# Minibinder mutations against a HutD family protein

The target was a HutD family protein from Komagataeibacter.

Target sequence: MTPRVFSIQTLPVSAWKNGQGITRTLTDAPGWRVSIATIDRSCPFSTYSGMQRQQALLSGDGLELITPTHESLQLERAGPVLSFSGAVPLTCRLKGGAVTVLNVMFVPDRFPHAGIRSVTTAFLPDAIQDTIIVPVRGSWRVTCINNVVRHVTTGNIMRGRIQYIAPIADHDTLCYVASSCM

Starting binder: MIVLDSDEEGERFFRMLRKVQKFLGGRPIETNREFIRALERLAKDKGDEEAREIAREAKRKAR

Folding the sequences together gives this model.
């Protein structure tokens, strides 16, 4: 796959039926999906039987996911990754204004190692995998399998077969890495 | 995935990745297992002690 950098704003938009948010889809393959959601108001999440979900905060003051039994999962800052079953009906409660989140959904039997990883330092992913790089804080140098180098910062996404990624000399760096085989 | 503890360690590993790619005739290294095998080959065939050291470190850090 040819490496690509693109702005989040250029991704296809699906408005939620309830009017409380939008979803921008990065990938949508059988049993595996990556998307970015902007959630404007507290609202119920759709259910997706047979799917596992992971979610991480991109921007905003955070959210809480509340189960029917009133247990809660907290996503209060960028960095942590929540993991939960897509079959559970959850209500999202915003802690402040609108939030933007990275979502990964996958069929666990097909993609037992899919997910999101948070990194703050250099790393070498396996370049055999199609990898999605989502900078949250700082700029990131990305070296692709064809040895092309890109600098990617917040608001942009890098996707492809990637040999190496490192934060560019900024303090307080954060990047999410999403793949069907982490 | 091999997560590195600093930018300096990252640069060291990346320079070695490029070195082993050249050693293999420019073929891409697609997995961390291939990287480690190439380092071990370079250490054996050329006596490259840095490659031997990085191979040991990469094995410890590998997913």
């Amino acid at each position: 796959m040819t490496p690509r950098v693109f702005s989040i704003q250029t991704l296809p938009v699906s408005a939620w039926k309830n009017g409380q948010g939008i979803t921008r889809t990065l990938t949508d393959a059988p049993g595996w999906r990556v998307s970015i959601a902007t959630i404007d108001r507290s609202c119920p999440f759709s259910t997706y039987s047979g799917m596992q979900r992971q979610q991480a905060l991109l921007s905003g003051d955070g959210l809480e996911l509340i189960t029917p039994t009133h247990e809660s999962l907290q996503l209060e800052r960028a960095g942590p990754v929540l993991s939960f079953s897509g079959a559970v009906p959850l209500t999202c409660r915003l802690k402040g204004g609108a939030v933007t989140v990275l979502n990964v959904m996958f069929v666990p039997d097909r993609f037992p190692h899919a997910g999101i990883r948070s990194v703050t330092t250099a790393f070498l992913p396996d370049a055999i995998q199609d990898t999605i790089i989502v900078p949250v804080r700082g700029s990131w140098r990305v070296t692709c399998i064809n040895n092309v180098v890109r600098h990617v910062t917040t608001g942009n996404i890098m996707r492809g077969r990637i040999q190496y990624i490192a934060p560019i000399a900024d303090h307080d760096t954060l990047c999410y890495v999403a793949s069907s085989c982490m | 995935m091999i997560v590195l503890d600093s930018d300096e360690e990252g640069e060291r590993f990346f320079r070695m990745l490029r070195k082993v790619q050249k050693f293999l005739g420019g073929r891409p290294i697609e997995t961390n297992r291939e990287f480690i095998r190439a380092l071990e080959r370079l250490a054996k065939d050329k006596g490259d002690e840095e490659a031997r050291e990085i191979a040991r470190e990469a094995k410890r850090k590998a997913r």

All structures and binding changes described here are computational predictions, not experimental observations.

## Round 1: F35V

F35V was predicted to be strongly deleterious. F35, in the binder's second helix, had rested against L124 in a target loop. With valine, the binder could not be placed reliably, perhaps because the short side chain could not replace the ring's packing.

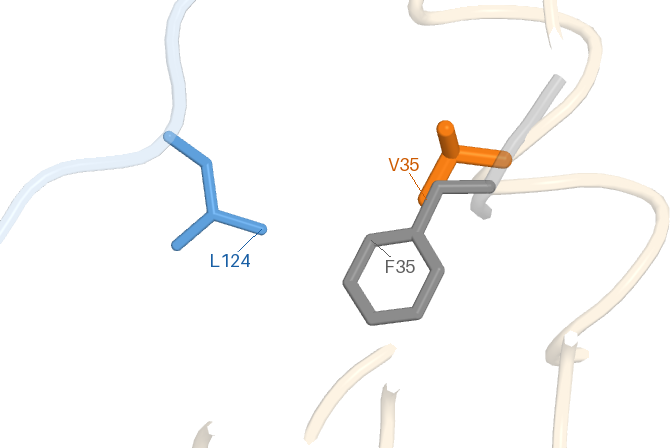
F35V near target L124, with the variant overlaid on the earlier pose (old side chain gray, new orange, target residues blue). Here and below, any dashes link polar atoms that lie close in one sampled model; the text counts only contacts that most of the models share.

## Round 2: I2T+L4F

The I2T+L4F variant was expected to be a much weaker binder. In the binder's N-terminal loop, I2 had hydrogen-bonded through its backbone to target L124, while L4 had done so to target T121 and A122 and leaned on A122 and L124. The variant's position was uncertain, and neither mutation could be blamed individually.

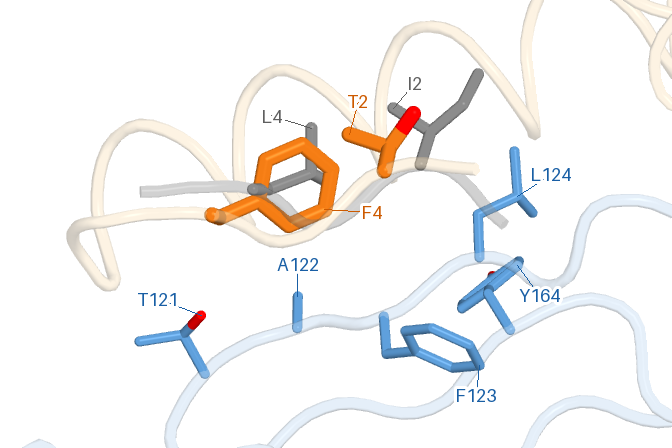
I2T+L4F with target T121, A122, F123, L124 and Y164.

## Round 3: L4G+E30Y

Together, L4G+E30Y were predicted to diminish binding sharply. E30, in the loop between the binder's helices, had formed backbone hydrogen bonds with target A127 and I128 and a salt bridge with R161. No dependable docking emerged. Glycine's flexibility, tyrosine's bulk or both might have been responsible.

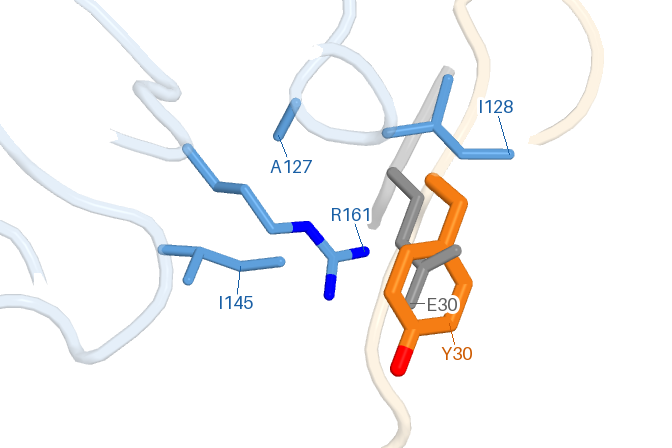
E30Y, overlaid on the earlier pose, with target A127, I128, I145 and R161.

## Round 4: L4A

L4A was predicted to be beneficial and became the best design so far. Alanine kept the backbone hydrogen bonds to target T121 and A122 and the packing on A122, but no longer reached L124. The backbone seemed to matter more here than a large side chain, though the contacts did not explain the gain.

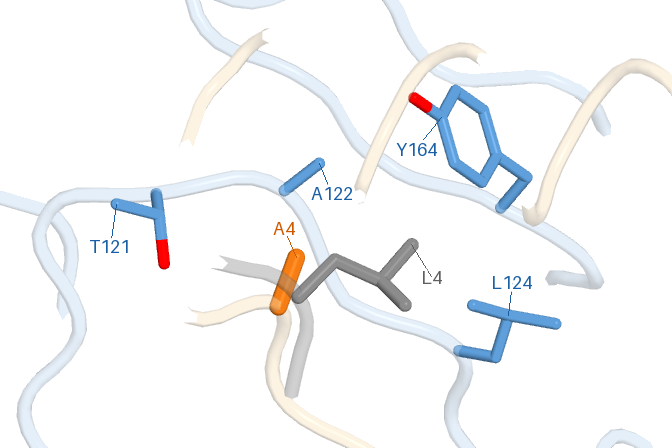
L4A with target T121, A122, L124 and Y164.

## Round 5: F13M

F13M was expected to hurt considerably. Methionine still touched target L124, as F13 had from the binder's first helix, but binder F35 lost its own contact with L124. The rigid ring may have helped organize this hydrophobic cluster in a way a flexible chain could not.

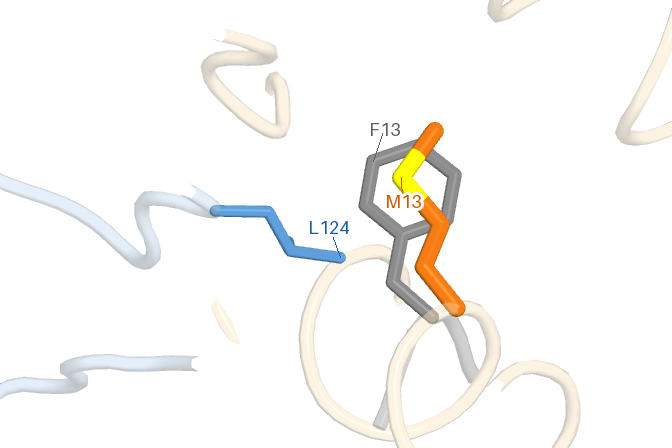
F13M beside target L124.

## Round 6: M1V

A far weaker binder was expected from M1V. The binder's first residue had stretched across target R117, F123, P125, V177 and M182. Valine retained only F123 and M182, and binder F35 again parted from target L124. Methionine's length probably let it cover a patch that valine could not span.

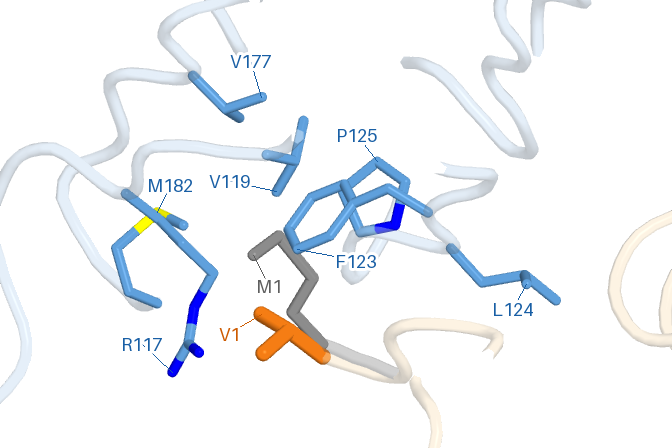
M1V with target R117, F123, P125, V177 and M182.

## Round 7: V3E+A4F

V3E+A4F was predicted to be highly deleterious. Binder V3 had nestled against target V119 and F123, next to A4's backbone hydrogen bonds, and the variant had no trustworthy placement. A charge on that greasy surface, or crowding by the new ring, could have disrupted the segment; their effects were not separated.

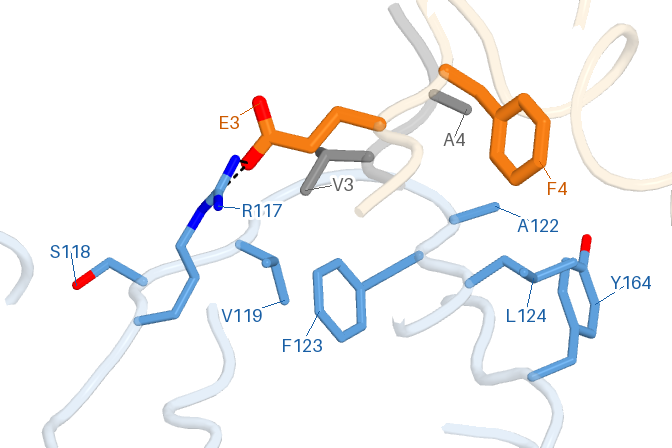
V3E+A4F with target R117, V119, A122, F123 and L124.

## Round 8: R18L

R18L was predicted to diminish binding. From the binder's first helix, arginine had only grazed target T143 and N147. Leucine brushed N147 alone, while binder N32 gained packing against target D126. These small shifts offered no clear explanation, although a polar side chain may suit this peripheral site better.

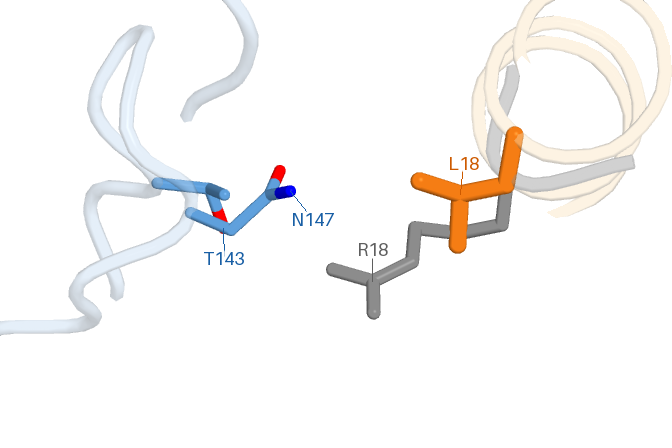
R18L near target T143 and N147.

## Round 9: F14I

With F14I, the design was expected to be a much weaker binder. F14, in the binder's first helix, had lain against the target strand residues T143 and Y164. Isoleucine left the binding arrangement unresolved, suggesting that this surface needed a broad aromatic face and not just hydrophobicity.

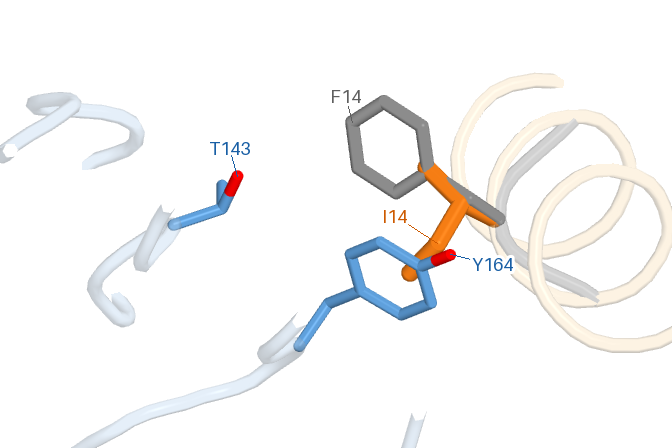
F14I, overlaid on the earlier pose, with target T143 and Y164.

## Round 10: D7E

D7E was expected to hurt badly. Aspartate, early in the binder's first helix, had made glancing contact with target P167, A169 and D170, whereas glutamate had no consistent target partner. A longer acidic side chain may have been unwelcome near D170, but such faint contacts hardly explained so large a penalty.

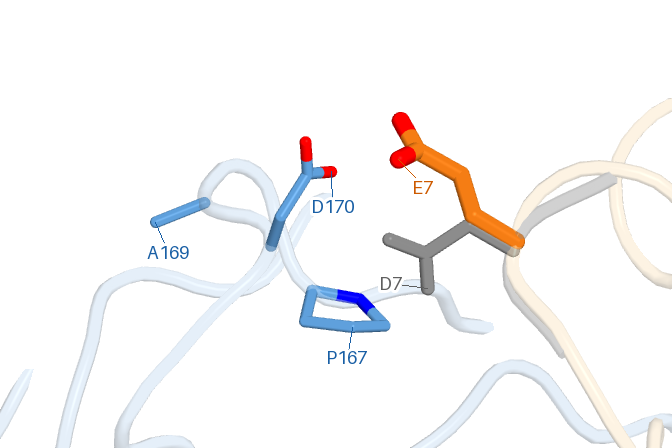
D7E near target P167, A169 and D170.

## Round 11: F35M

For F35M, the prediction was again strongly deleterious. The binder had no well-defined position, so F35's packing against target L124 had no dependable replacement. Since neither short valine nor long methionine sufficed, the ring's shape probably mattered, possibly also for the binder's own fold.

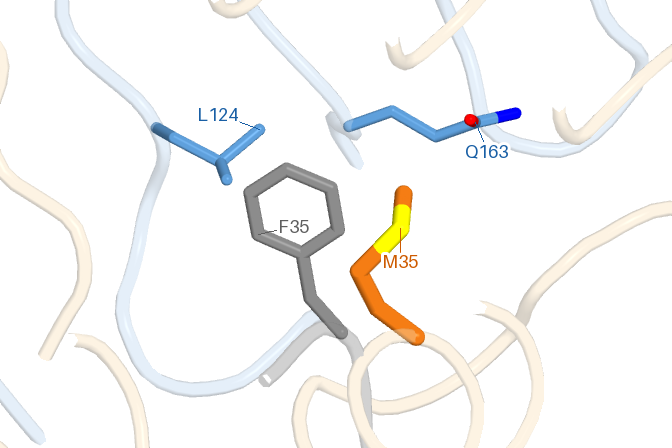
F35M with target L124 and Q163.

## Round 12: D7T

D7T was predicted to boost binding and was carried forward with L4A. Threonine lightly touched target T121, A122, Y164, A166 and P167, no longer A169 or D170, while binder G10 lost its backbone hydrogen bond to Y164. Given the glutamate result, a compact, uncharged side chain seemed to suit this spot better than an acid.

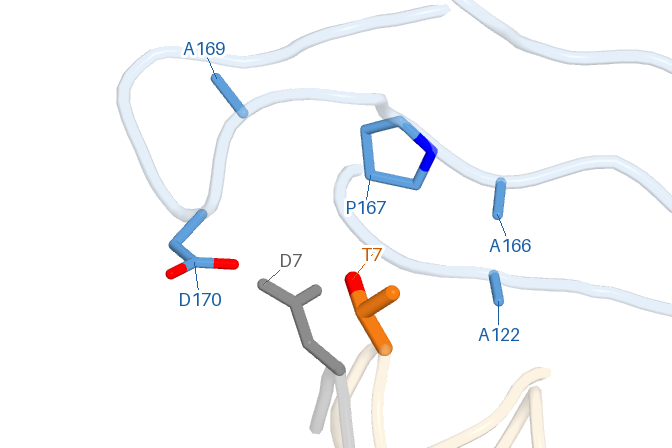
D7T with target A122, A166, P167, A169 and D170.

## Round 13: F13L

F13L was expected to be a weaker binder than the best design so far. Leucine preserved the contact with target L124, and binder G10 regained its bond to target Y164, but binder V3 slipped off target V119. As with methionine, a contact elsewhere was lost, hinting that F13's ring helped hold the binder in register.

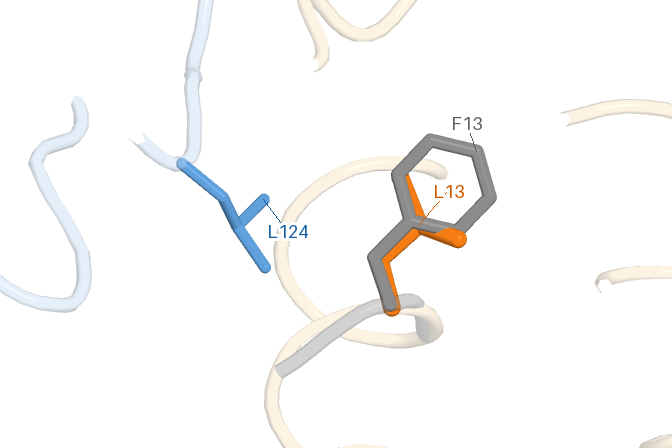
F13L beside target L124.

## Round 14: E30L+K44R

E30L+K44R was expected to help, and both mutations joined the best design so far. Leucine kept the backbone hydrogen bonds to target A127 and I128 and the packing on I128, trading the R161 salt bridge for hydrophobic contact with I145. Position 44, in the binder's second helix, had no lasting target contact before or after. The new packing was a plausible cause, but neither mutation was tested alone.

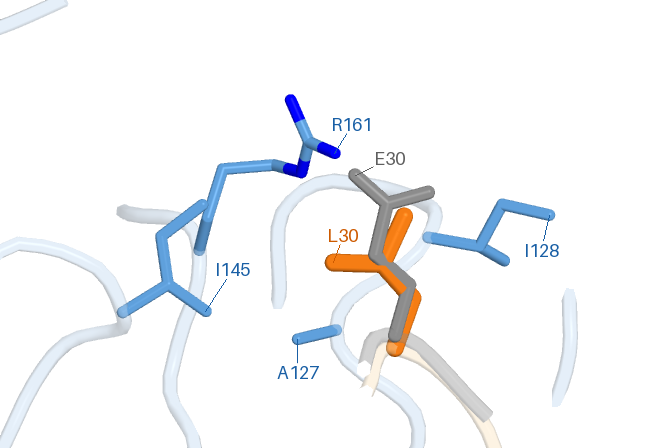
E30L with target A127, I128, I145 and R161.

## Round 15: A4L

Restoring leucine with A4L was predicted to be neutral, so alanine stayed. Both residues made the backbone hydrogen bonds to target T121 and A122. Leucine added packing on A122, and binder V3 reached target R117, but binder F13 lost target L124. These changes may have offset each other, and alanine's earlier advantage seemed to depend on the surrounding sequence.

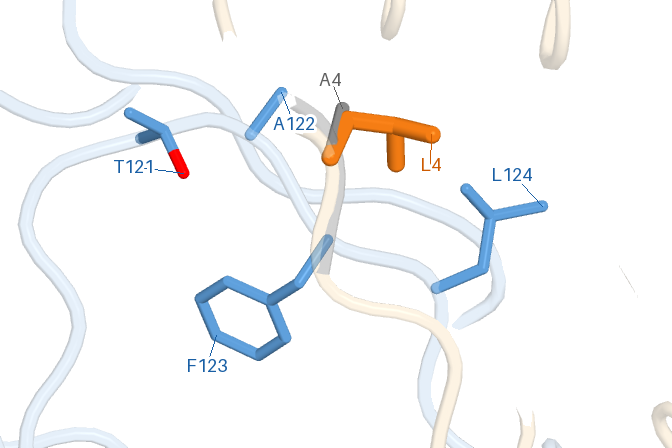
A4L with target T121, A122, F123 and L124.

## The final design

The best design overall carried L4A+D7T+E30L+K44R. It was expected to be a far stronger binder than the start, and its interface was predicted with confidence.

Final binder: MIVADSTEEGERFFRMLRKVQKFLGGRPILTNREFIRALERLARDKGDEEAREIAREAKRKAR

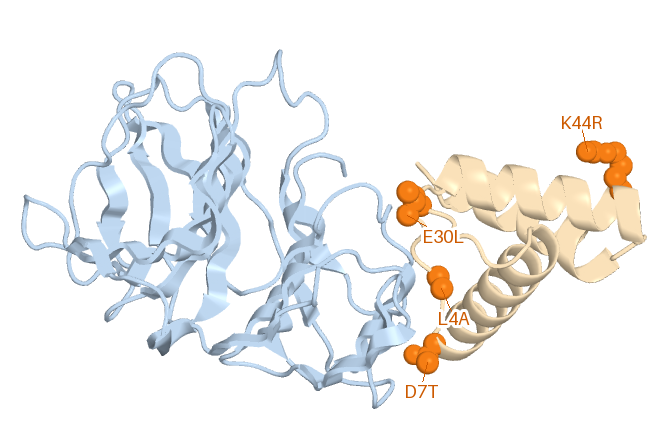
The final complex, with the target pale blue, the binder pale orange and the side chains that differ from the start as orange spheres.

## What the target wants

The predictions favored backbone pairing with the target's T121–I128 loop, through binder positions 2, 4, 30 and 32, with hydrophobic packing around it. Position 1 preferred long methionine, and V3 covered target V119 and F123. Position 4 accepted alanine or leucine; glycine and phenylalanine there appeared only in unfavorable pairs.

Phenylalanine was favored at binder position 13, against target L124, and at 14, against T143 and Y164. It was also favored at 35, although F35 was not among the final target contacts. Binder E11 and Q21 hydrogen-bonded to target Y164 and Q163 but were never varied.

The predictions also favored small, neutral threonine at binder position 7 and, alongside K44R, leucine at 30 facing target I128 and I145. They argued against replacing those three phenylalanines with nonaromatic residues, shortening M1, putting glutamate at 7 or exchanging R18 for leucine.